Mutating a minibinder against the ribonuclease VapC

A lysine on a surface loop of the bacterial ribonuclease VapC marked the site for this 91-residue minibinder. Beside the loop lay a helical patch of aromatic and aliphatic side chains.

Target sequence: MILLDSSAWIEYFTKGPLSKEITHTIKSEEDILVPTIVIFEVYRKIKQLVSAEEGLIATAFLSSFDSIELTREIALSAADLSSEHHLGMADSFILATAQHHNALLITLDHDFIKIPGVKVLKRK

Starting binder: SERGKEKLIEILEELLEKLQAKMQQEPNPELIILAVQLRIIIKMFEKSEDGEDEFEKFKPIAEALKEQDVIDEEEFEYYMERFKEAAEKAQ

Modelled complex:
Amino acid sequence: MILLDSSAWIEYFTKGPLSKEITHTIKSEEDILVPTIVIFEVYRKIKQLVSAEEGLIATAFLSSFDSIELTREIALSAADLSSEHHLGMADSFILATAQHHNALLITLDHDFIKIPGVKVLKRK
Amino acid sequence: SERGKEKLIEILEELLEKLQAKMQQEPNPELIILAVQLRIIIKMFEKSEDGEDEFEKFKPIAEALKEQDVIDEEEFEYYMERFKEAAEKAQ
């Protein structure tokens, strides 16, 4: 069970240097979780890069996986994680969601490098 | 240069047209995502001043187009060479 954050999804959509590894992970994993906050971030970024239409198509693809809604329980955990790890709001929600579901968080964001249960992909 | 960059975008738009024709003929979810990816790359190149990354971003697109039978092996080699030459001029 894995959870890709918005940085990993954007790398996939932009065919960045790590996109082959991410594509392999997507095709080989049966359980991919997508928090709604990741859908928000991906939609906003692709809308900015291209258009709302492309943003809607990309996020419809994300909706084909297991969508995870933000709950009160996850929000409280995210607030604690934000303080503990000095994370911004979005990153704390994503981490809390991954921990709540025992999912491996996959990200390109080095802010996660020392956090257990996170795989940080390194750009060469 | 501006002329090199215009040629890169022209090549990508030609490939997007071929992809769209393939989608109409043989619809496929993978082609839909590839079209999104290609449109993202076109927009990034329109706004980018960085010439070195352009070929590295192009190569996986061209490979995916060949894997999906949007272009054949001869077309793949043609577009790879044409894009490489245009990327060198864009620097």
């Amino acid at each position: 069970m894995i959870l890709l954050d918005s940085s990993a999804w954007i790398e996939y959509f932009t065919k960045g240097p790590l996109s082959k590894e991410i594509t392999h992970t997507i095709k080989s994993e049966e359980d991919i979780l997508v928090p709604t906050i990741v859908i928000f971030e991906v939609y906003r970024k692709i809308k900015q890069l291209v258009s709302a239409e492309e943003g809607l198509i990309a996020t419809a693809f994300l909706s084909s996986f297991d969508s995870i809604e933000l709950t009160r329980e996850i929000a409280l955990s995210a607030a604690d994680l934000s303080s503990e790890h000095h994370l911004g709001m979005a990153d704390s929600f994503i981490l809390a969601t991954a921990q709540h579901h025992n999912a491996l968080l996959i990200t390109l964001d080095h802010d996660f490098i020392k956090i257990p249960g996170v795989k940080v992909l390194k750009r060469k | 240069s501006e002329r090199g960059k215009e040629k890169l975008i022209e090549i990508l738009e030609e490939l997007l047209e071929k992809l769209q024709a393939k989608m109409q003929q043989e619809p496929n979810p993978e082609l839909i995502i590839l079209a999104v990816q290609l449109r993202i790359i076109i927009k990034m190149f329109e706004k980018s001043e960085d010439g070195e990354d352009e070929f590295e971003k192009f190569k996986p697109i061209a490979e995916a187009l060949k894997e999906q039978d949007v272009i054949d092996e001869e077309e793949f080699e043609y577009y790879m060479e044409r894009f490489k030459e245009a990327a060198e001029k864009a620097q």

All structures were modeled, so every effect on binding is a prediction and not a measurement.

At the start, binder helix 2 crossed the patch, with I40 among target F13, T14, I46 and V50. Binder Q37, P60 and I61 surrounded the loop lysine, target K15. Each candidate was built on the current lead, initially this starting design, and compared with it.

1. I33->F/V36->I/Q37->V/I41->D was expected to hurt binding badly. No reliable complex emerged to show why. Valine could not reproduce Q37's hydrogen bond to the backbone of target Y12, and aspartate put a charge where I41 had rested against target T14. Either may have contributed.

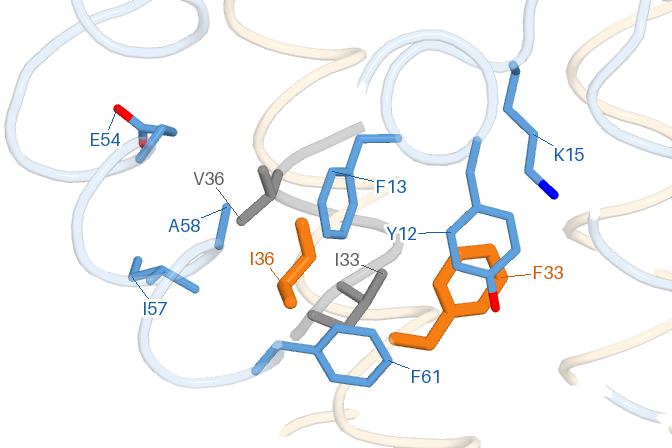
V36->I and I33->F near target Y12, I57 and F61, with old side chains in gray, new ones in orange and target residues in blue. Dashes in these pictures mark polar contacts in a single prediction; the text goes by what most predictions agree on, which may be fewer bonds.

2. A large loss was expected from R39->L/I61->D/A64->W, and the binder's placement became uncertain. Leucine could not keep R39's salt bridge to target E54. The other mutations brought a charge and a bulky ring to positions beside target K15, so no single cause stood out.

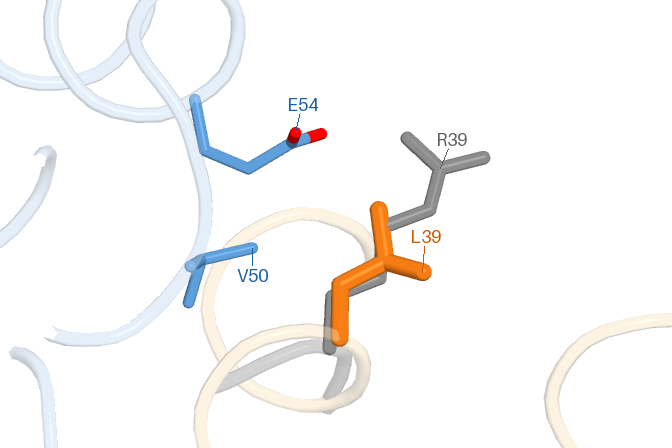
R39->L near target V50 and E54, with the variant laid onto the earlier design's pose.

3. The candidate I33->F/K43->N/M44->L/I61->F was expected to hurt severely. In the lead, I33 met target Y12 and F61, K43 met L49 and V50, M44 met T14, and I61 met K15. Reshaping them together may have spoiled the fit, though the model was too uncertain to tell.

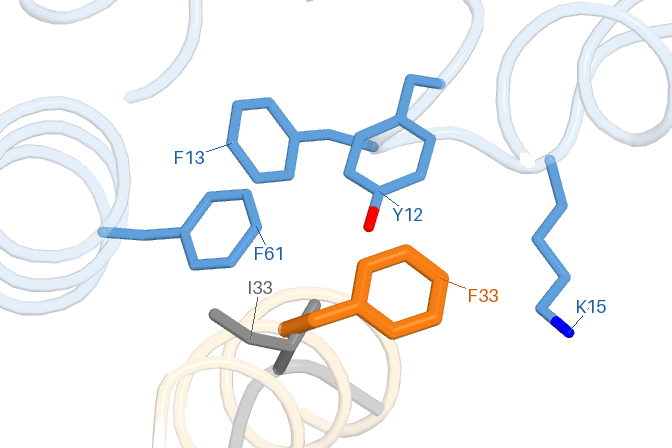
I33->F beside target Y12, F13 and F61.

4. With V36->M/I41->S/K43->L/K57->R, expected binding fell sharply, and no dependable arrangement was found. Methionine lengthened the compact side chain facing target I57, while serine offered target T14 less nonpolar surface than I41 had. Both were plausible costs, but neither was tested alone.

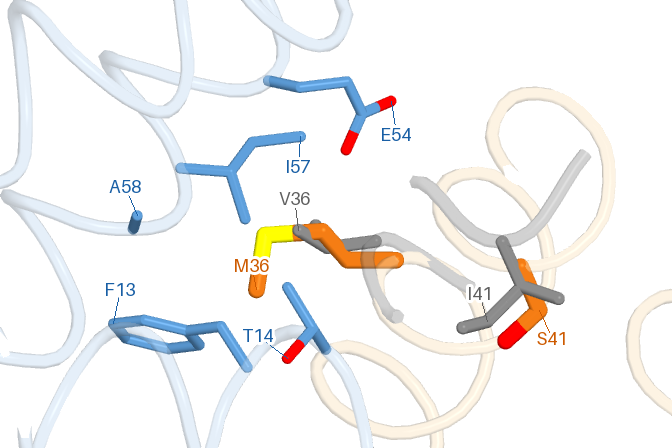
V36->M and I41->S with target F13, T14 and I57.

5. I33->F/I40->V/I41->A/P60->L was expected to hurt. Binder F33 kept target F61 but lost Y12, and V40 kept target T14 and V50 but no longer reached F13 or I46. A41 had no lasting contact, and L60 only grazed target S19, where proline had lain against K15. The smaller side chains at 40 and 41 probably left the patch underfilled.

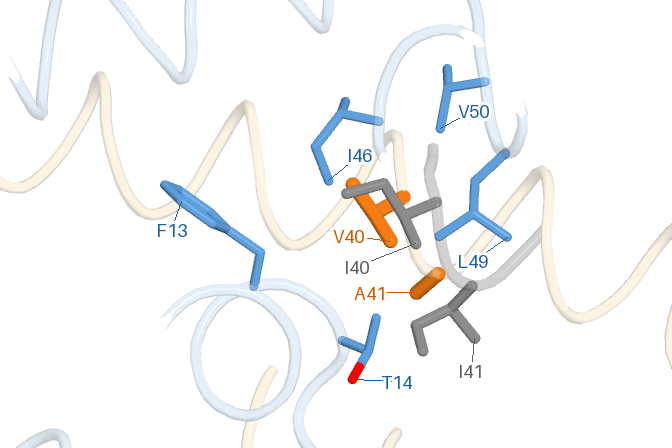
I40->V and I41->A against target F13, T14, I46 and V50.

6. For I33->T/K43->E/E63->R, the expected harm was large, with no trustworthy model of the complex. Binder E63 had formed a salt bridge with target K20, and arginine would set like charges together. Glutamate at 43 also offered a shorter hydrocarbon stretch to target L49 and V50.

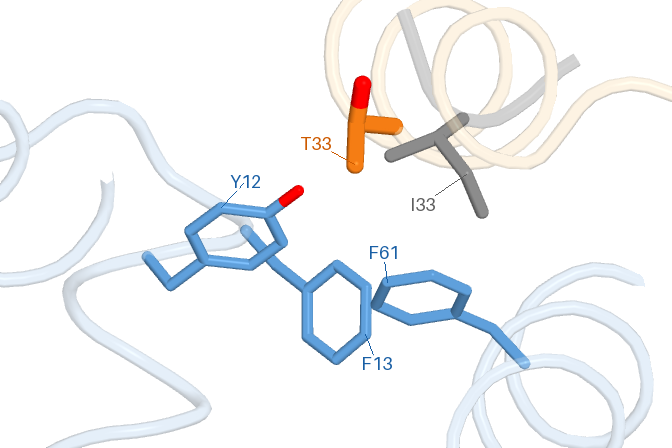
I33->T next to target Y12, F13 and F61.

7. Combining I33->M/I40->A/I41->V/K57->L was expected to hurt considerably. The binder found no settled position. Alanine removed most of the side chain that had sat among target F13, T14, I46 and V50, which suggested underfilling again, although the accompanying mutations could also have mattered.

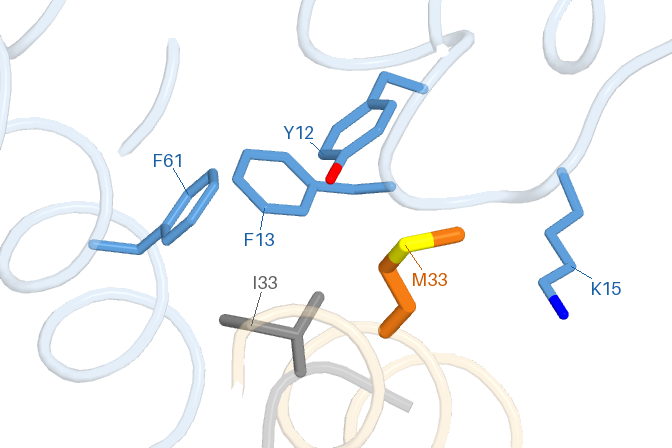
I33->M alongside target Y12, F13 and F61.

8. I40->K/K43->N/K57->R was expected to weaken binding greatly, and its placement was unreliable. Lysine at 40 would bring a charge into largely nonpolar surroundings, where shedding water is costly. Asparagine at 43 was probably a poor substitute for the lysine stem that had lain along target L49 and V50.

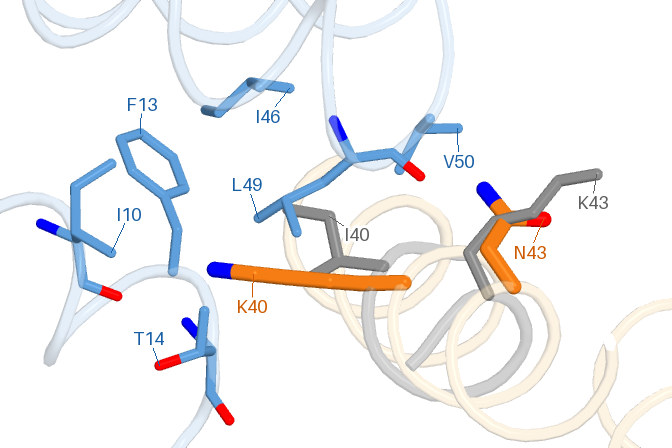
I40->K and K43->N near target F13, I46, L49 and V50, with the variant laid onto the earlier design's pose.

9. The set V36->P/K57->R/I61->L/A64->S was expected to hurt. Binder K57 and A64 had only brushed target K15, whereas R57 hydrogen-bonded to target T14, including its backbone, and S64 to K15. Binder E30 also paired with target K27. However, L61 drew back from K15, binder I40 and I41 lost T14, and P60 lost K15. P36 still touched target I57, but proline lacks a backbone NH and may have distorted helix 2.

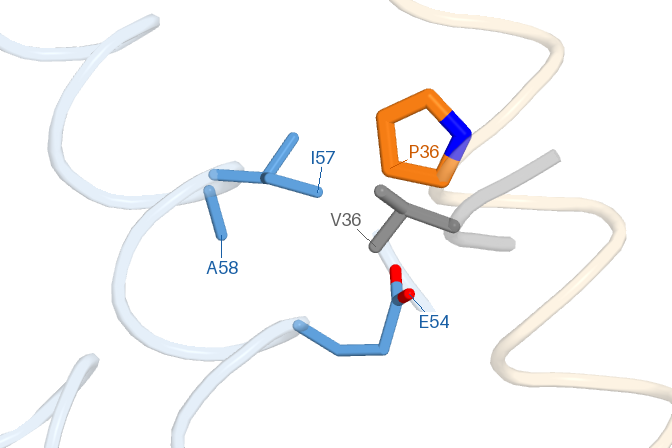
V36->P facing target E54, I57 and A58.

10. I33->A/I61->L/D72->S was expected to make little difference. Binder A33 kept target F61 without Y12, L61 stayed against target K15, and position 72 remained outside the interface. Binder P60 lost K15, but I32 reached target F61, V36 reached F13, and R39 gained a salt bridge to E53. These neighbors may have compensated for the smaller residue at 33.

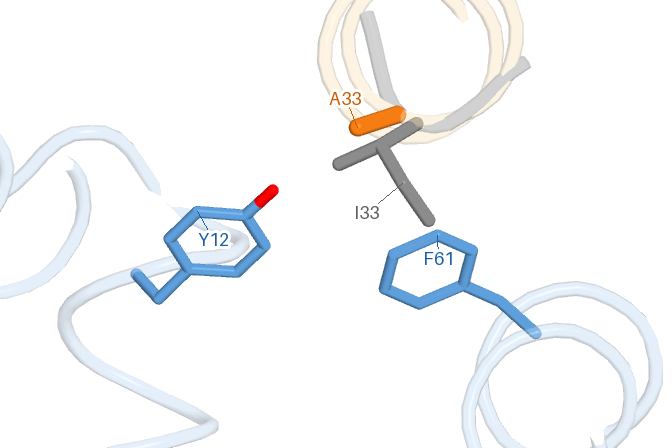
I33->A with target Y12 and F61, the old binder laid onto the new pose.

11. Neither help nor harm was expected from Q37->M/E63->A/A64->G. Methionine traded Q37's backbone hydrogen bond and F13 contact for nonpolar contact with target Y12, while keeping K15. The salt bridge to target K20 disappeared, G64 touched nothing steadily, and binder I33 lost Y12. Binder K57 meanwhile met K15 and hydrogen-bonded to the target's T14 backbone, perhaps offsetting those losses.

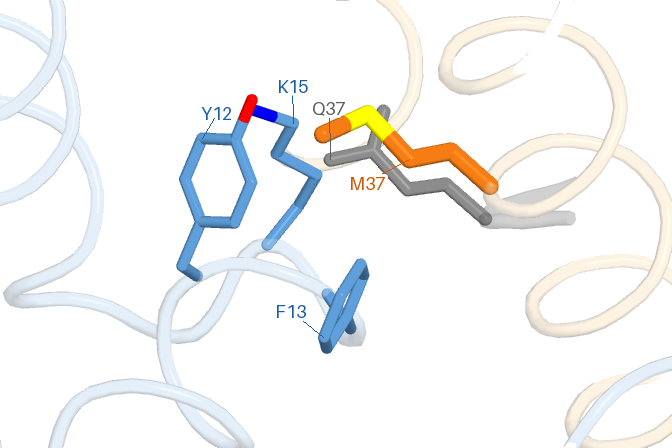
Q37->M among target Y12, F13 and K15.

12. L19->A/D72->T/K89->E left expected binding about level. These positions, in helix 1, a loop and helix 4, had no persistent target contact before or after. Binder K57 engaged the target's T14 backbone and K15 while P60 lost K15, shifts that the distant mutations did not readily explain.

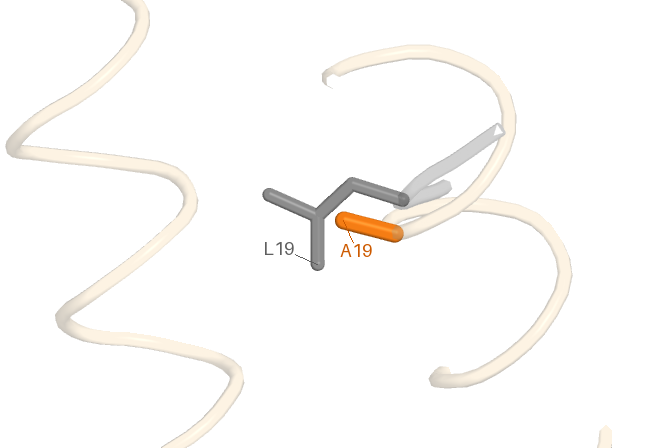
L19->A, with no target residue close enough to be drawn.

13. I33->M/V36->Y/I40->Y/M44->H was expected to do major harm and gave no credible complex. Binder V36 had fitted against target I57, and I40 between the helices bearing target F13 and V50. Tyrosines at both positions probably crowded the surface, while histidine made the side chain facing target T14 more polar.

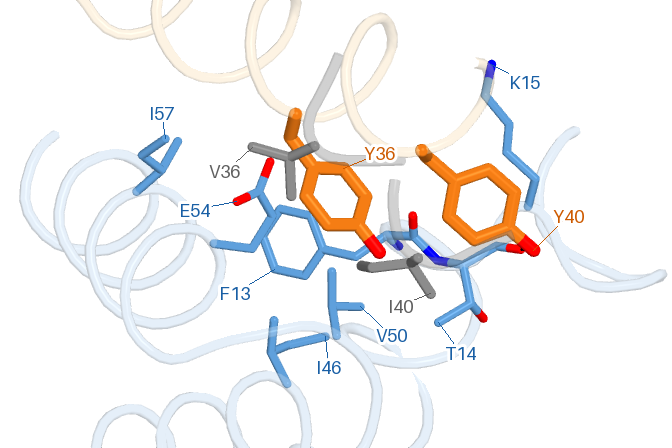
V36->Y and I40->Y near target F13, I46, V50 and I57.

14. A steep drop was expected for V36->W/I40->V/M44->T, whose binding geometry stayed unresolved. Tryptophan added bulk opposite target I57, while valine and threonine shortened the side chains facing target T14. One end of helix 2 may thus have been crowded and the other underfilled.

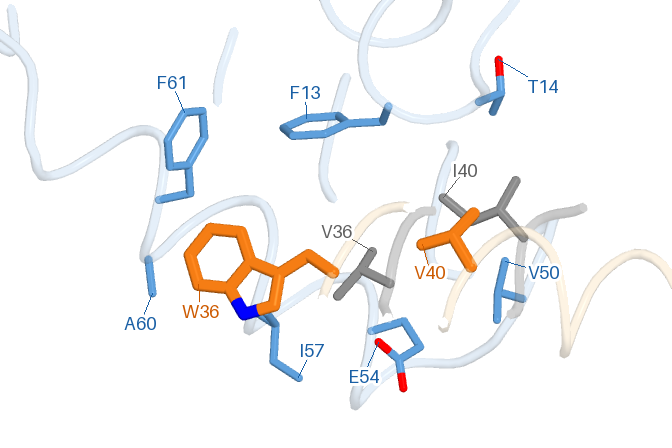
V36->W and I40->V with target F13, T14, V50 and I57.

15. The mutations I33->L/I40->Y/K43->G were expected to hurt heavily, with no convincing placement. Tyrosine again may have been too large for the space around I40. Glycine removed the side chain that had touched target L49 and V50, and it also tends to destabilize helices.

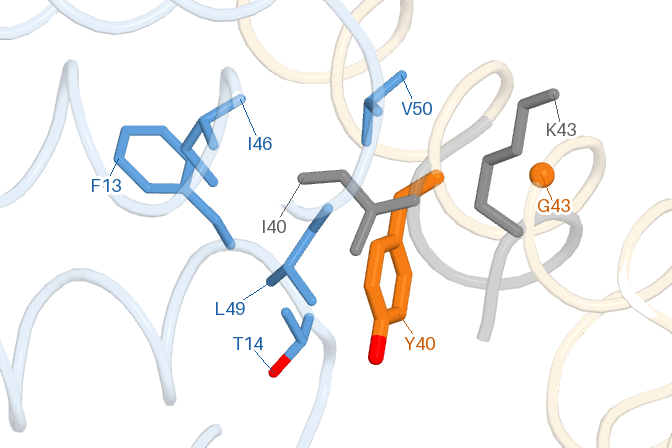
I40->Y and K43->G beside target F13, I46, L49 and V50.

16. E17->K/L19->A/D72->T was expected to leave binding essentially unchanged. None of these positions held onto the target in either form. Binder K57 hydrogen-bonded to the backbone of target T14 and K15, while I41 lost T14 and P60 lost K15. The starting design remained the current lead.

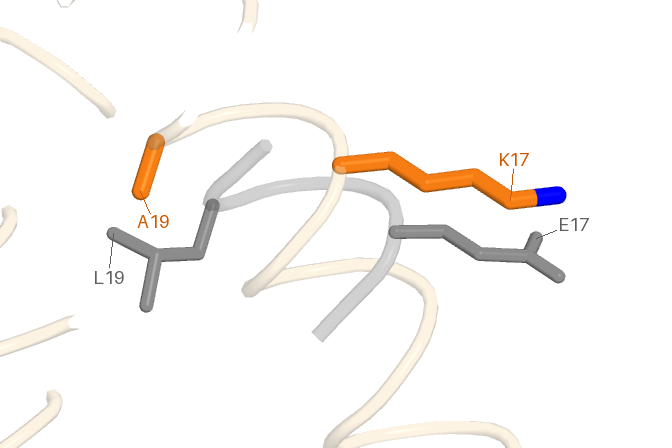
E17->K and L19->A, with no target residue near enough to be shown.

17. P60->N/I61->L/A64->S/E67->D was expected to help greatly and became the current lead. Proline had simply rested against target K15. Asparagine kept that contact and hydrogen-bonded to target S19 and the backbone of K15 and G16. Binder S64 also bonded to K15, while L61 only skimmed it and D67 stayed clear. Binder D53 met target P17 and formed a salt bridge with R123, and E30 formed one with target K27, although I40 lost T14. An amide suits an exposed loop backbone, and removing proline may have steadied helix 3. N60 was therefore a likely contributor, though it was never tested alone.

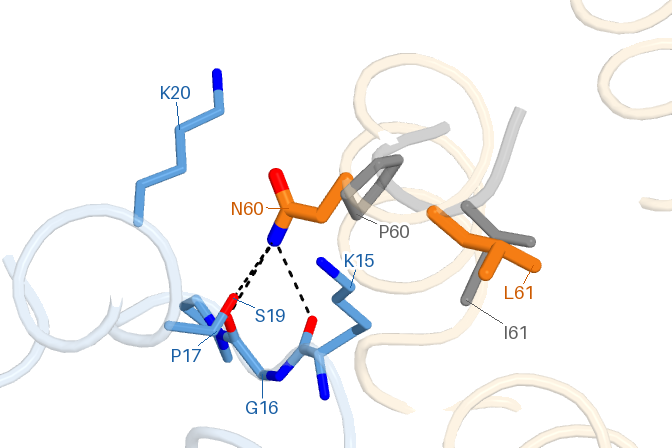
P60->N and I61->L along target K15, G16, P17, S19 and K20.

18. F45->V/K57->R/Q68->D was expected to help and became the current lead, with the mutations of candidate 17 retained. Binder K57 had lain against target K15 and G16. Arginine kept those contacts and added hydrogen bonds to target T14, including its backbone, as suits a guanidinium group's multiple donors. Binder I40 regained T14 as I41 lost it, and K47 bonded to the backbone of target Q48. Positions 45 and 68 made no steady contact, which pointed toward R57. Yet arginine had also appeared in candidates 4, 8 and 9, so any benefit seemed to depend on the rest of the interface.

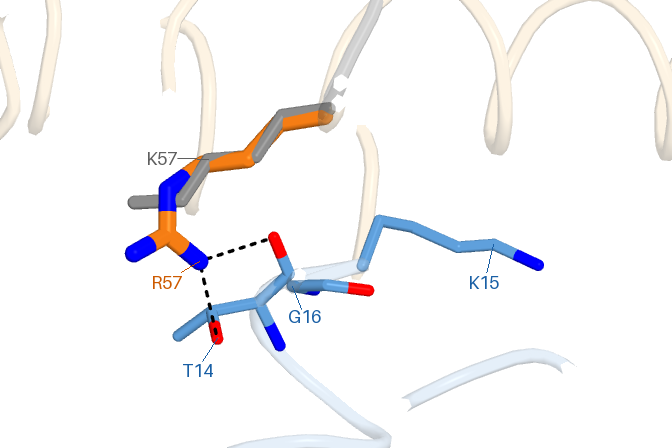
K57->R next to target T14, K15 and G16.

Candidate 18 was the best design overall, with a confidently modeled interface and predicted binding far better than the start's. It carried F45->V/K57->R/P60->N/I61->L/A64->S/E67->D/Q68->D.

Final binder: SERGKEKLIEILEELLEKLQAKMQQEPNPELIILAVQLRIIIKMVEKSEDGEDEFERFKNLAESLKDDDVIDEEEFEYYMERFKEAAEKAQ

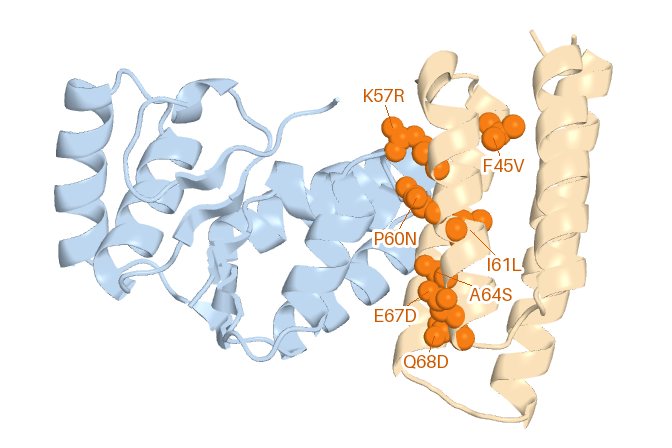
The whole final complex, with the target pale blue, the binder pale orange and side chains that differ from the start as orange spheres.

On helix 2, the predictions favored keeping medium-sized nonpolar side chains: I40 among target F13, T14, I46 and V50, V36 against I57, and I41 and M44 beside T14 and K15. They also favored long charged residues at the edge, with binder R39 pairing with target E54 and K43 lying against V50. Every candidate that changed these positions was expected to hurt, though always with other mutations present. Smaller, aromatic or charged residues at 40, and proline or larger residues at 36, were the main choices to avoid. Alanine at 33 and methionine at 37 were tolerated in their combinations.

On helix 3, the predictions favored hydrogen-bonding side chains along the target's T14 to S19 stretch: arginine at 57, asparagine at 60 and serine at 64. Acidic binder residues E30, D53 and E63 complemented target K27, R123 and K20, although the last pairing could be lost without a clear net cost. The favored design joined this polar hold around target K15 to an intact nonpolar face on helix 2.